Designing a nanobody against a Propionibacteriales STAS domain protein

A phenylalanine sits in a loop of the target, a STAS domain-containing protein from Propionibacteriales, amid a surface of nonpolar and charged side chains. The binder is a nanobody of 124 residues. Every structure and outcome here comes from a model's prediction, and nothing has been tested at the bench.

Target sequence: MSEQDRRLWHVTLTVAGDTVEPMLLRGALSRLREERPFIDTVEFTQNSAELQFWDEGAAMLDVASLALRLWSEHRESAGLPNWETVGLEVVEKSVRDTRGGVRSDQLTAPAPHPFHL

Starting nanobody: QVKLEESGGGSVQTGGSLRLTCAASGRTFSSYAMGWFRQAPGKEREFVSGIGSSGVPKGYADSVKGRFTISRDNAKNTVDLQMNSLKPEDTAIYYCAAARSILLMFLPGGDDYWGQGTQVTVSS

A model of the two together, with the target as the first chain:
Amino acid sequence: MSEQDRRLWHVTLTVAGDTVEPMLLRGALSRLREERPFIDTVEFTQNSAELQFWDEGAAMLDVASLALRLWSEHRESAGLPNWETVGLEVVEKSVRDTRGGVRSDQLTAPAPHPFHL
Amino acid sequence: QVKLEESGGGSVQTGGSLRLTCAASGRTFSSYAMGWFRQAPGKEREFVSGIGSSGVPKGYADSVKGRFTISRDNAKNTVDLQMNSLKPEDTAIYYCAAARSILLMFLPGGDDYWGQGTQVTVSS
Repeated sequence: MSEQDRRLWHVTLTVAGDTVEPMLLRGALSRLREERPFIDTVEFTQNSAELQFWDEGAAMLDVASLALRLWSEHRESAGLPNWETVGLEVVEKSVRDTRGGVRSDQLTAPAPHPFHL
Repeated sequence: QVKLEESGGGSVQTGGSLRLTCAASGRTFSSYAMGWFRQAPGKEREFVSGIGSSGVPKGYADSVKGRFTISRDNAKNTVDLQMNSLKPEDTAIYYCAAARSILLMFLPGGDDYWGQGTQVTVSS
């Protein structure tokens, strides 16, 4: 009877490819988000973009496979460049909430790192 | 195995309000994400709003933000779309959709279910 039986997943999808005029890219990404308002955030550079959203699913792999299809199925209709998926992160909400903020970097070798990781 | 029936459509003047209801029957409604889509004459079907199985909204089209509110009642197996401050450009057939994931409503061959639609007409 737990609410966790519904299983909420945070998805981060990273795509990248050839450099595109930033104004054209902004326009195409805006159209994608307008057509798909469940997408929470979109960040981009002239040759990459990162999309984030929440999805519900029983298994991580089911959510992952649907996320990968989102780009491949809708890229062309929005006028987006022929970029590839180069990164995918799918993390359950409870785990994501616990990991927020600080990472465990205490085991780091003696490299010069700016800490407050 | 989920059947959806929309109701509450009709004609209204600009500035008016309507409340659409989508009634679901069949298997467990509470495990499905729900959405409203609309299609105006001569235009492609567009997403209006979605809501997760827990009742958390999953986005609103920019054209309806602040005017439309999606909600669900898992005890009654319904999802509602409250439409306020209606404009002529809101004129469309409104469709209810259900799927195990909101992404399935946007992908071909998915496990999604659709109602027959209800007409909303907003006159000047």

Numbering runs sequentially along each chain and follows no antibody scheme. That phenylalanine is the target's Phe38. The nanobody meets it mainly with CDR3, its third binding loop, while CDR2 reaches the target's Glu56. Edits are always to the nanobody, and each mutant is made from and compared with the baseline, the best design so far.

1. What does L103I+L104F do in CDR3, where Leu103 lies against the target's Phe38, Phe53, Asp55 and Leu66, and Leu104 against Leu66? The mutant is far less likely to bind, by the model. Phe104 still meets Leu66, but Ile103 keeps only the phenylalanines, and backbone hydrogen bonds to the target's Arg69 and His74 disappear. The altered shapes may unseat the loop.

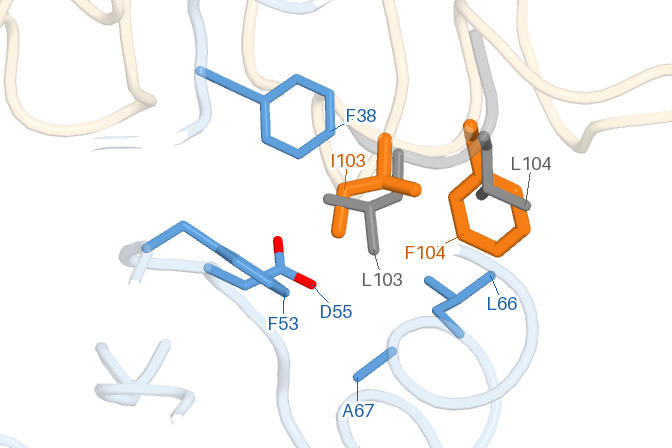
L103I+L104F beside the target's Phe38, Phe53, Asp55 and Leu66, with old side chains gray, new ones orange and target residues blue. Here and below, any dashes link polar atoms that lie close in one sampled model; the text follows the consensus of the predictions, so the two can differ.

2. Ser53 in CDR2 hydrogen-bonds to the target's Glu56, while Phe106 in CDR3 rests on Arg36 and Phe38 and bonds to His74 through its backbone. How does S53Y+F106I fare? The model rates binding much less likely. It cannot place the nanobody reliably, so any reason is tentative: tyrosine may crowd a snug polar contact, or isoleucine may replace the ring poorly.

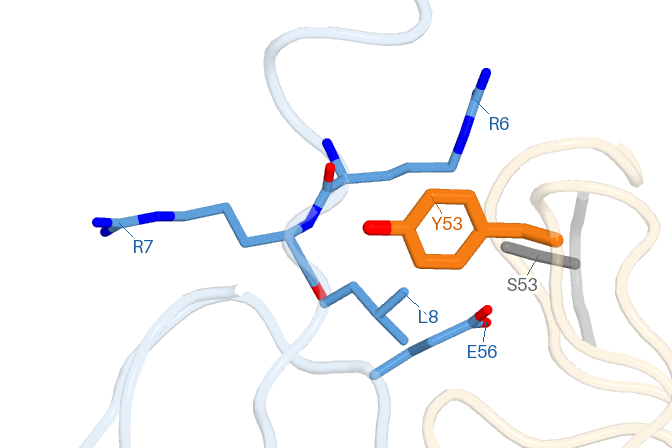
S53Y with the target's Arg6, Leu8 and Glu56.

3. What follows from T28R+P108K, given that Thr28 in CDR1 has no steady partner and Pro108 in CDR3 touches the target's Glu73 and bonds through its backbone to Arg69? This mutant is more likely to bind, by the model, and becomes the baseline. Arg28 finds no steady partner either, while the Lys108 backbone bonds to both Arg69 and Glu73. Unlike proline, lysine has a backbone NH to donate, which may help, though neither edit is tested alone.

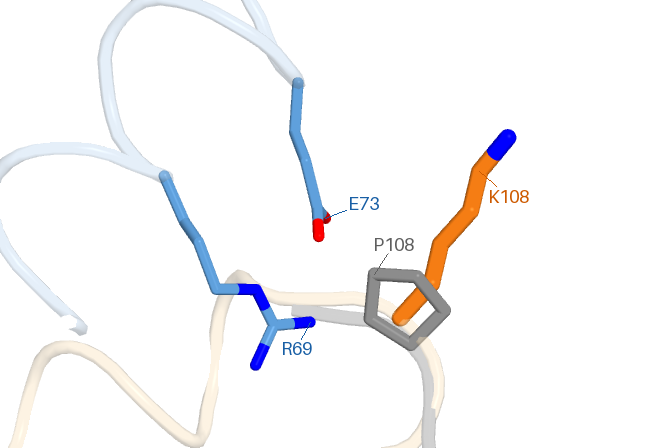
P108K next to the target's Arg69 and Glu73.

4. Where does R28T+L103A lead, reverting the unengaged Arg28 and shortening the leucine that touches the target's Phe38, Phe53, Asp55 and Leu66? Binding becomes less likely in the model. Thr28 meets the target's Glu3, and Ala103 trades all its old partners for Leu70. A methyl group probably fills too little of this patch, though the reversion may also cost something.

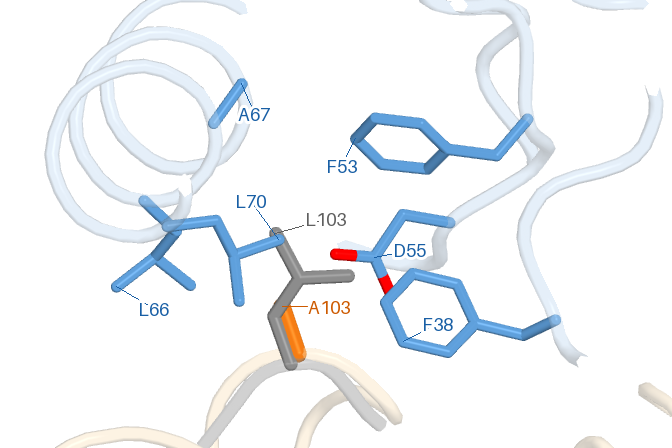
L103A among the target's Phe38, Phe53, Leu66 and Leu70.

5. In CDR2, Gly52 grazes the target's Glu56 and Ser53 hydrogen-bonds to it. What comes of G52R+S53D? By the model, the mutant is far less likely to bind. Arg52 forms a salt bridge with Glu56 and touches Leu8, but Asp53, now against Arg6, puts a negative charge near Glu56. Repulsion and the lost serine bonds may outweigh the bridge.

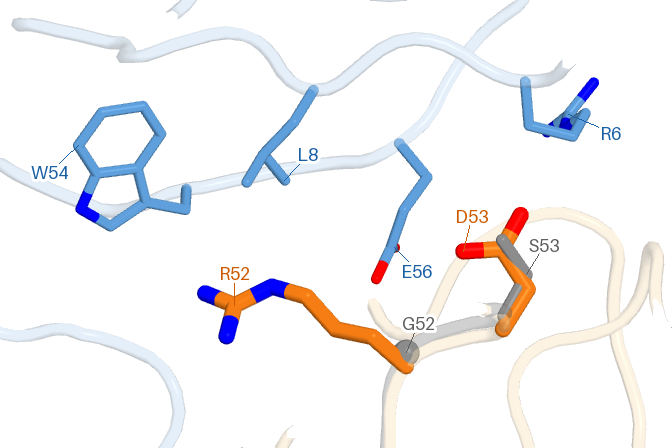
G52R+S53D near the target's Arg6, Leu8 and Glu56.

6. How does F106I+L107R compare, with Phe106 on the target's Arg36, Phe38 and His74, and its CDR3 neighbor Leu107 on Leu66, Arg69 and Glu73? The predicted chance of binding falls sharply. Ile106 loses Phe38 and the bond to His74, and the Lys108 backbone bonds vanish. Arg107 pairs with Glu73 but also approaches Arg69, so repulsion may offset the attraction.

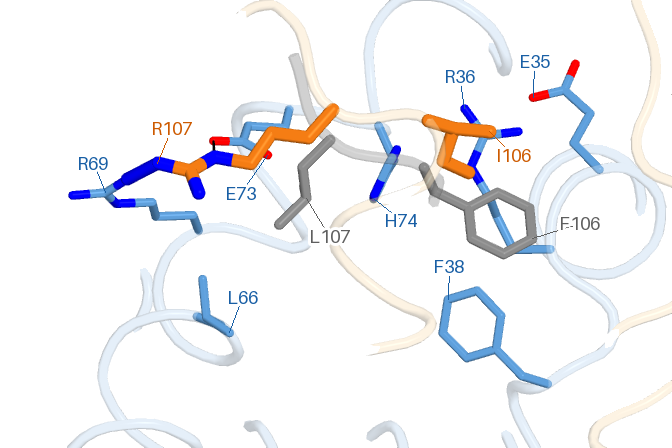
F106I+L107R with the target's Arg36, Phe38, Arg69, Glu73 and His74.

7. What about S30G+L107V, which changes a CDR1 serine with no steady partner and the leucine on the target's Leu66, Arg69 and Glu73? The model finds this mutant less likely to bind. Val107 keeps Arg69 and Glu73 but loses Leu66, and Gly30 stays unengaged. Glycine might loosen CDR1, but the contacts do not settle the cause.

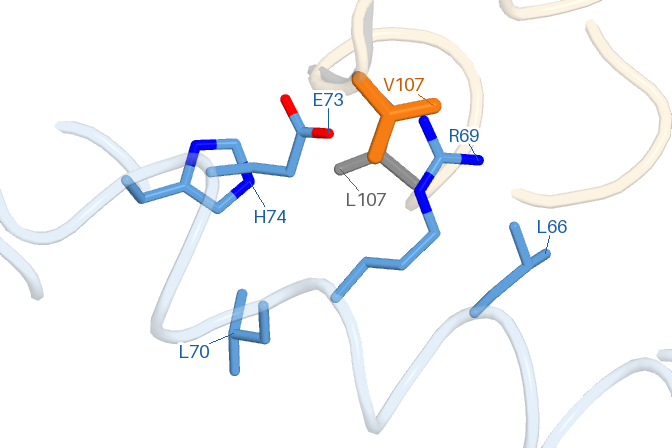
L107V beside the target's Leu66, Arg69 and Glu73.

8. In CDR3, Arg100 only brushes the target's Glu56, and Ser101 hydrogen-bonds to Asp55. What is the effect of R100G+S101V? Binding is much less likely, by the model. No dependable complex emerges. Valine lacks the hydroxyl for that bond, and glycine may leave the loop too flexible.

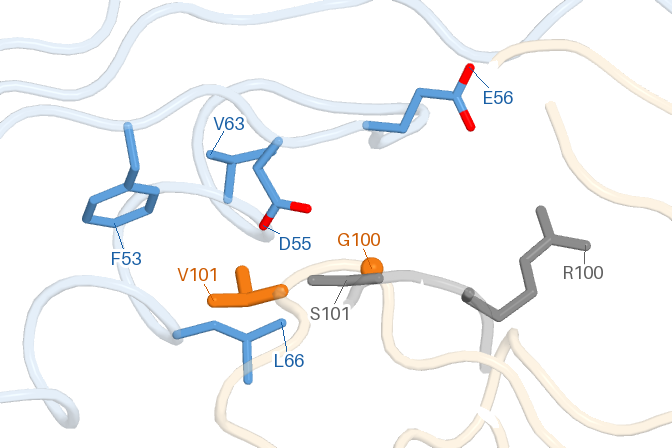
R100G+S101V near the target's Asp55 and Glu56.

9. What happens when L107A alone trims the side chain lying on the target's Leu66, Arg69 and Glu73? The mutant is about as likely to bind, by the model, and the baseline stays. Ala107 just skims Arg69 and Glu73, and the Lys108 backbone bonds go, while the nanobody's Ser31 and Lys58 gain hydrogen bonds to the target's Arg6 and Trp54. Leucine seems dispensable here, perhaps because other contacts compensate.

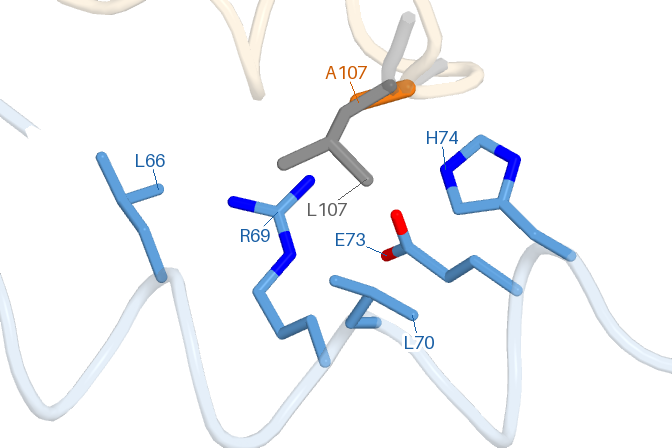
L107A with the target's Leu66, Arg69 and Glu73.

10. Ser31 in CDR1 has no steady partner in the baseline, and Ile102 in CDR3 leans on the target's Phe38. How does S31E+I102V turn out? It is less likely to bind in the model. Glu31 lies against the target's Arg6 and bonds to it through the backbone, but Val102 hardly reaches Phe38. The lost packing may matter more than the gain.

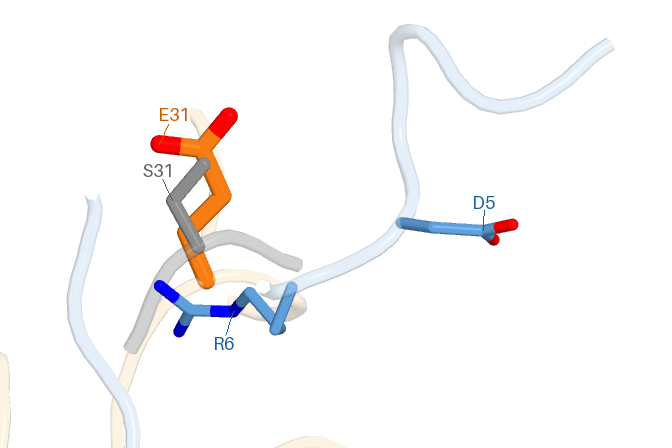
S31E beside the target's Asp5 and Arg6.

11. What does S54K+S101K bring, when Ser54 in CDR2 lightly touches the target's Glu56 and Ser101 bonds to Asp55? The model makes binding far less likely. It settles on no trustworthy arrangement. Lysines complement these acids in charge, but may be too long for the space.

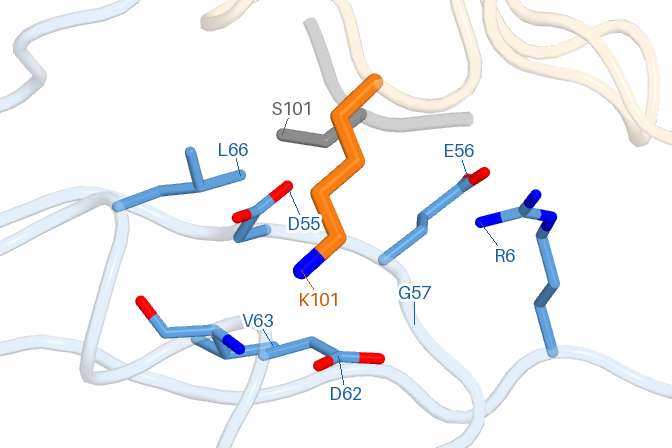
S54K+S101K, shown at position 101 with the target's Asp55, Glu56 and Asp62.

12. How does the model judge I102Y, which replaces the isoleucine resting on the target's Phe38? This mutant is far less likely to bind, it predicts. Tyr102 keeps Phe38 and adds a backbone bond to Asp55, so the contacts do not explain the drop. The larger ring may strain the loop.

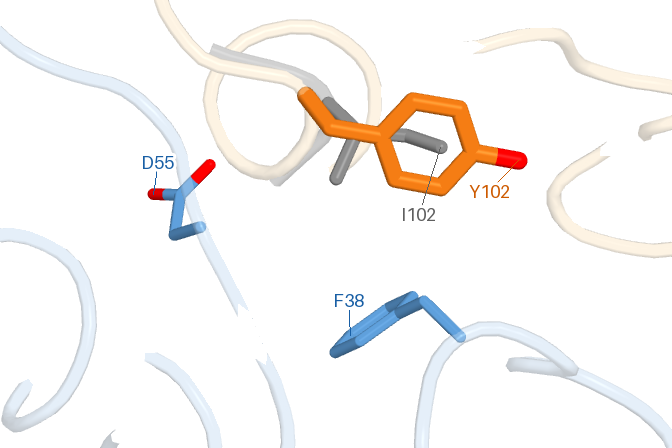
I102Y with the target's Phe38 and Asp55.

13. Leu103 touches the target's Phe38, Phe53, Asp55 and Leu66, and the Lys108 backbone bonds to Arg69 and Glu73. What results from L103F+K108Y? Binding is again much less likely, by the model. Phe103 keeps the leucine's partners, whereas Tyr108 holds no steady contact. That casts suspicion on position 108, though the preceding alanine mutant at 107 sheds the same bonds harmlessly, so the cause is uncertain.

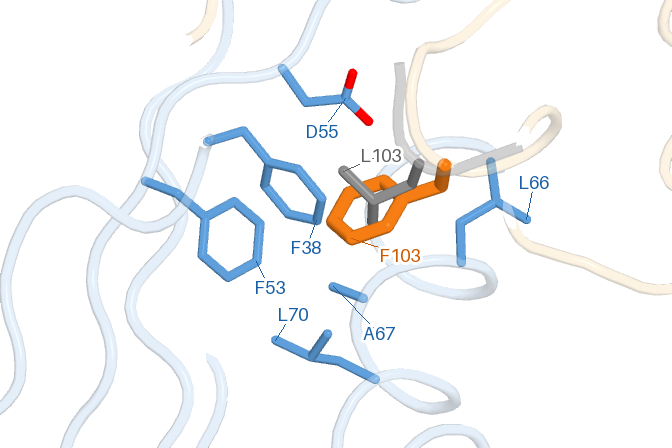
L103F among the target's Phe38, Phe53, Asp55 and Leu66.

14. What does L103N+F106Y do to the leucine and phenylalanine that both lie on the target's Phe38? The modelled likelihood of binding drops steeply. The nanobody's position becomes uncertain. Both edits add polar groups, which are probably costly to bury against a largely nonpolar patch.

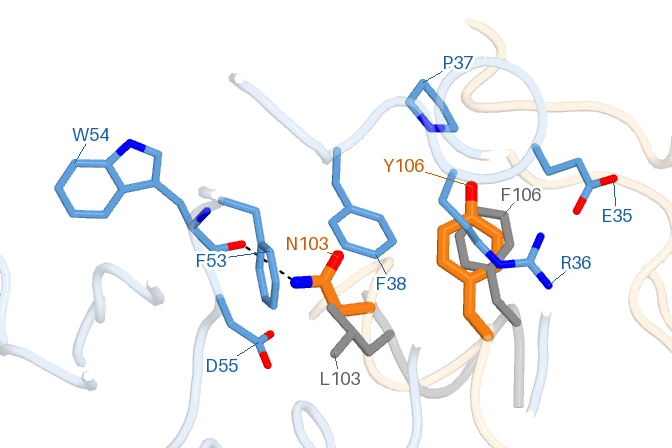
L103N+F106Y near the target's Arg36, Phe38 and Phe53.

15. Arg100 makes only glancing contact with the target's Glu56. Where does R100L leave the design? It is more likely to bind, by the model, and this mutant becomes the baseline. Leu100 lies along the target's Arg6 and bonds to it through the backbone. Removing a positive charge probably lets that arginine approach, with leucine offering a surface for its hydrocarbon stem.

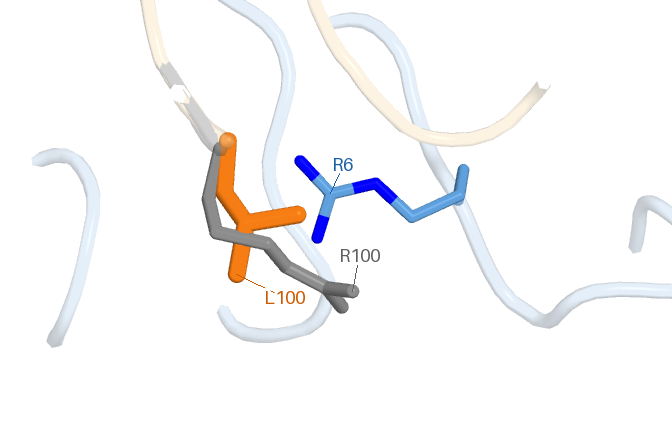
R100L next to the target's Arg6.

16. With Leu100 on the target's Arg6 and Ser101 bonded to Asp55, what does L100F+S101T change? The model considers the mutant far less likely to bind. Phe100 leaves Arg6 and merely grazes Glu56, and Thr101 touches Asp55 without the hydrogen bond. Added bulk at either position may spoil the geometry.

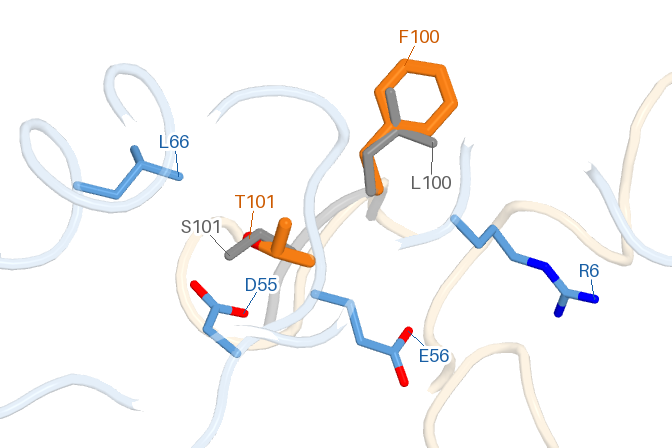
L100F+S101T with the target's Arg6, Asp55 and Glu56.

17. How does L103W+L107I fare, with Leu103 on the target's Phe38, Phe53, Asp55 and Leu66, and Leu107 on Leu66, Arg69 and Glu73? By the model, it is more likely to bind, and it becomes the baseline. Trp103 spans Arg36, Phe38, Ile39, Phe53, Leu70 and His74, and Ile107 meets Glu73 and His74. The nanobody's Phe47 and Lys58 reach Phe38, and Lys58 bonds to the target's Trp54 backbone, while the backbone bonds of Phe106 and Lys108 are lost. The broad indole ring plausibly fills the patch better, though neither edit is isolated.

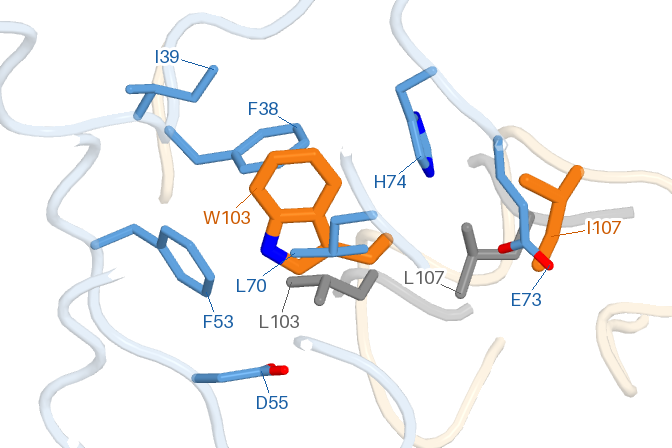
L103W+L107I among the target's Phe38, Ile39, Phe53, Leu70, Glu73 and His74.

The best design overall carries T28R+R100L+L103W+L107I+P108K. The model is confident in its interface and rates it far more likely to bind than the starting nanobody.

Final nanobody: QVKLEESGGGSVQTGGSLRLTCAASGRRFSSYAMGWFRQAPGKEREFVSGIGSSGVPKGYADSVKGRFTISRDNAKNTVDLQMNSLKPEDTAIYYCAAALSIWLMFIKGGDDYWGQGTQVTVSS

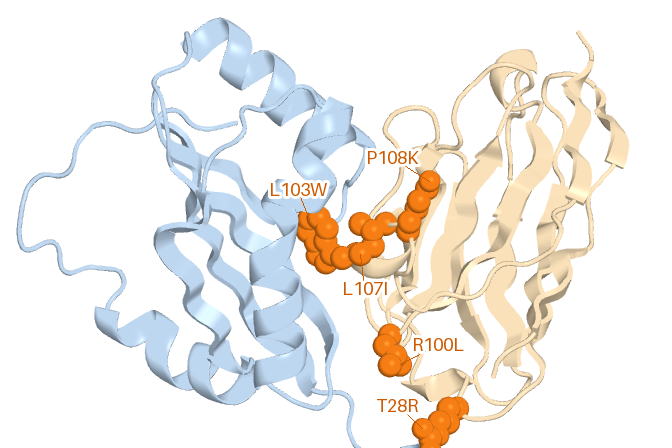
The final complex, with the target pale blue, the nanobody pale orange and side chains that differ from the start as orange spheres.

The predictions favor a nonpolar CDR3 cluster around the target's Phe38: isoleucine at 102, tryptophan at 103 reaching toward Phe53 and Leu70, and phenylalanine at 106, with Leu104 covering the target's Leu66. They favor serines at 53 and 101 for hydrogen bonds to the target's Glu56 and Asp55, and leucine at 100 against its Arg6. Position 107 accepts alanine and is isoleucine in the best design. Arg28 and Lys108 arrive together, and their separate worth is unknown.

The predictions disfavor tyrosine at 102. Less certainly, since these edits come in pairs, they disfavor small or polar side chains at 103, replacing Phe106, and bulk or charge in place of Ser53 or Ser101. The modelled interface appears to depend more on close fit than on added salt bridges.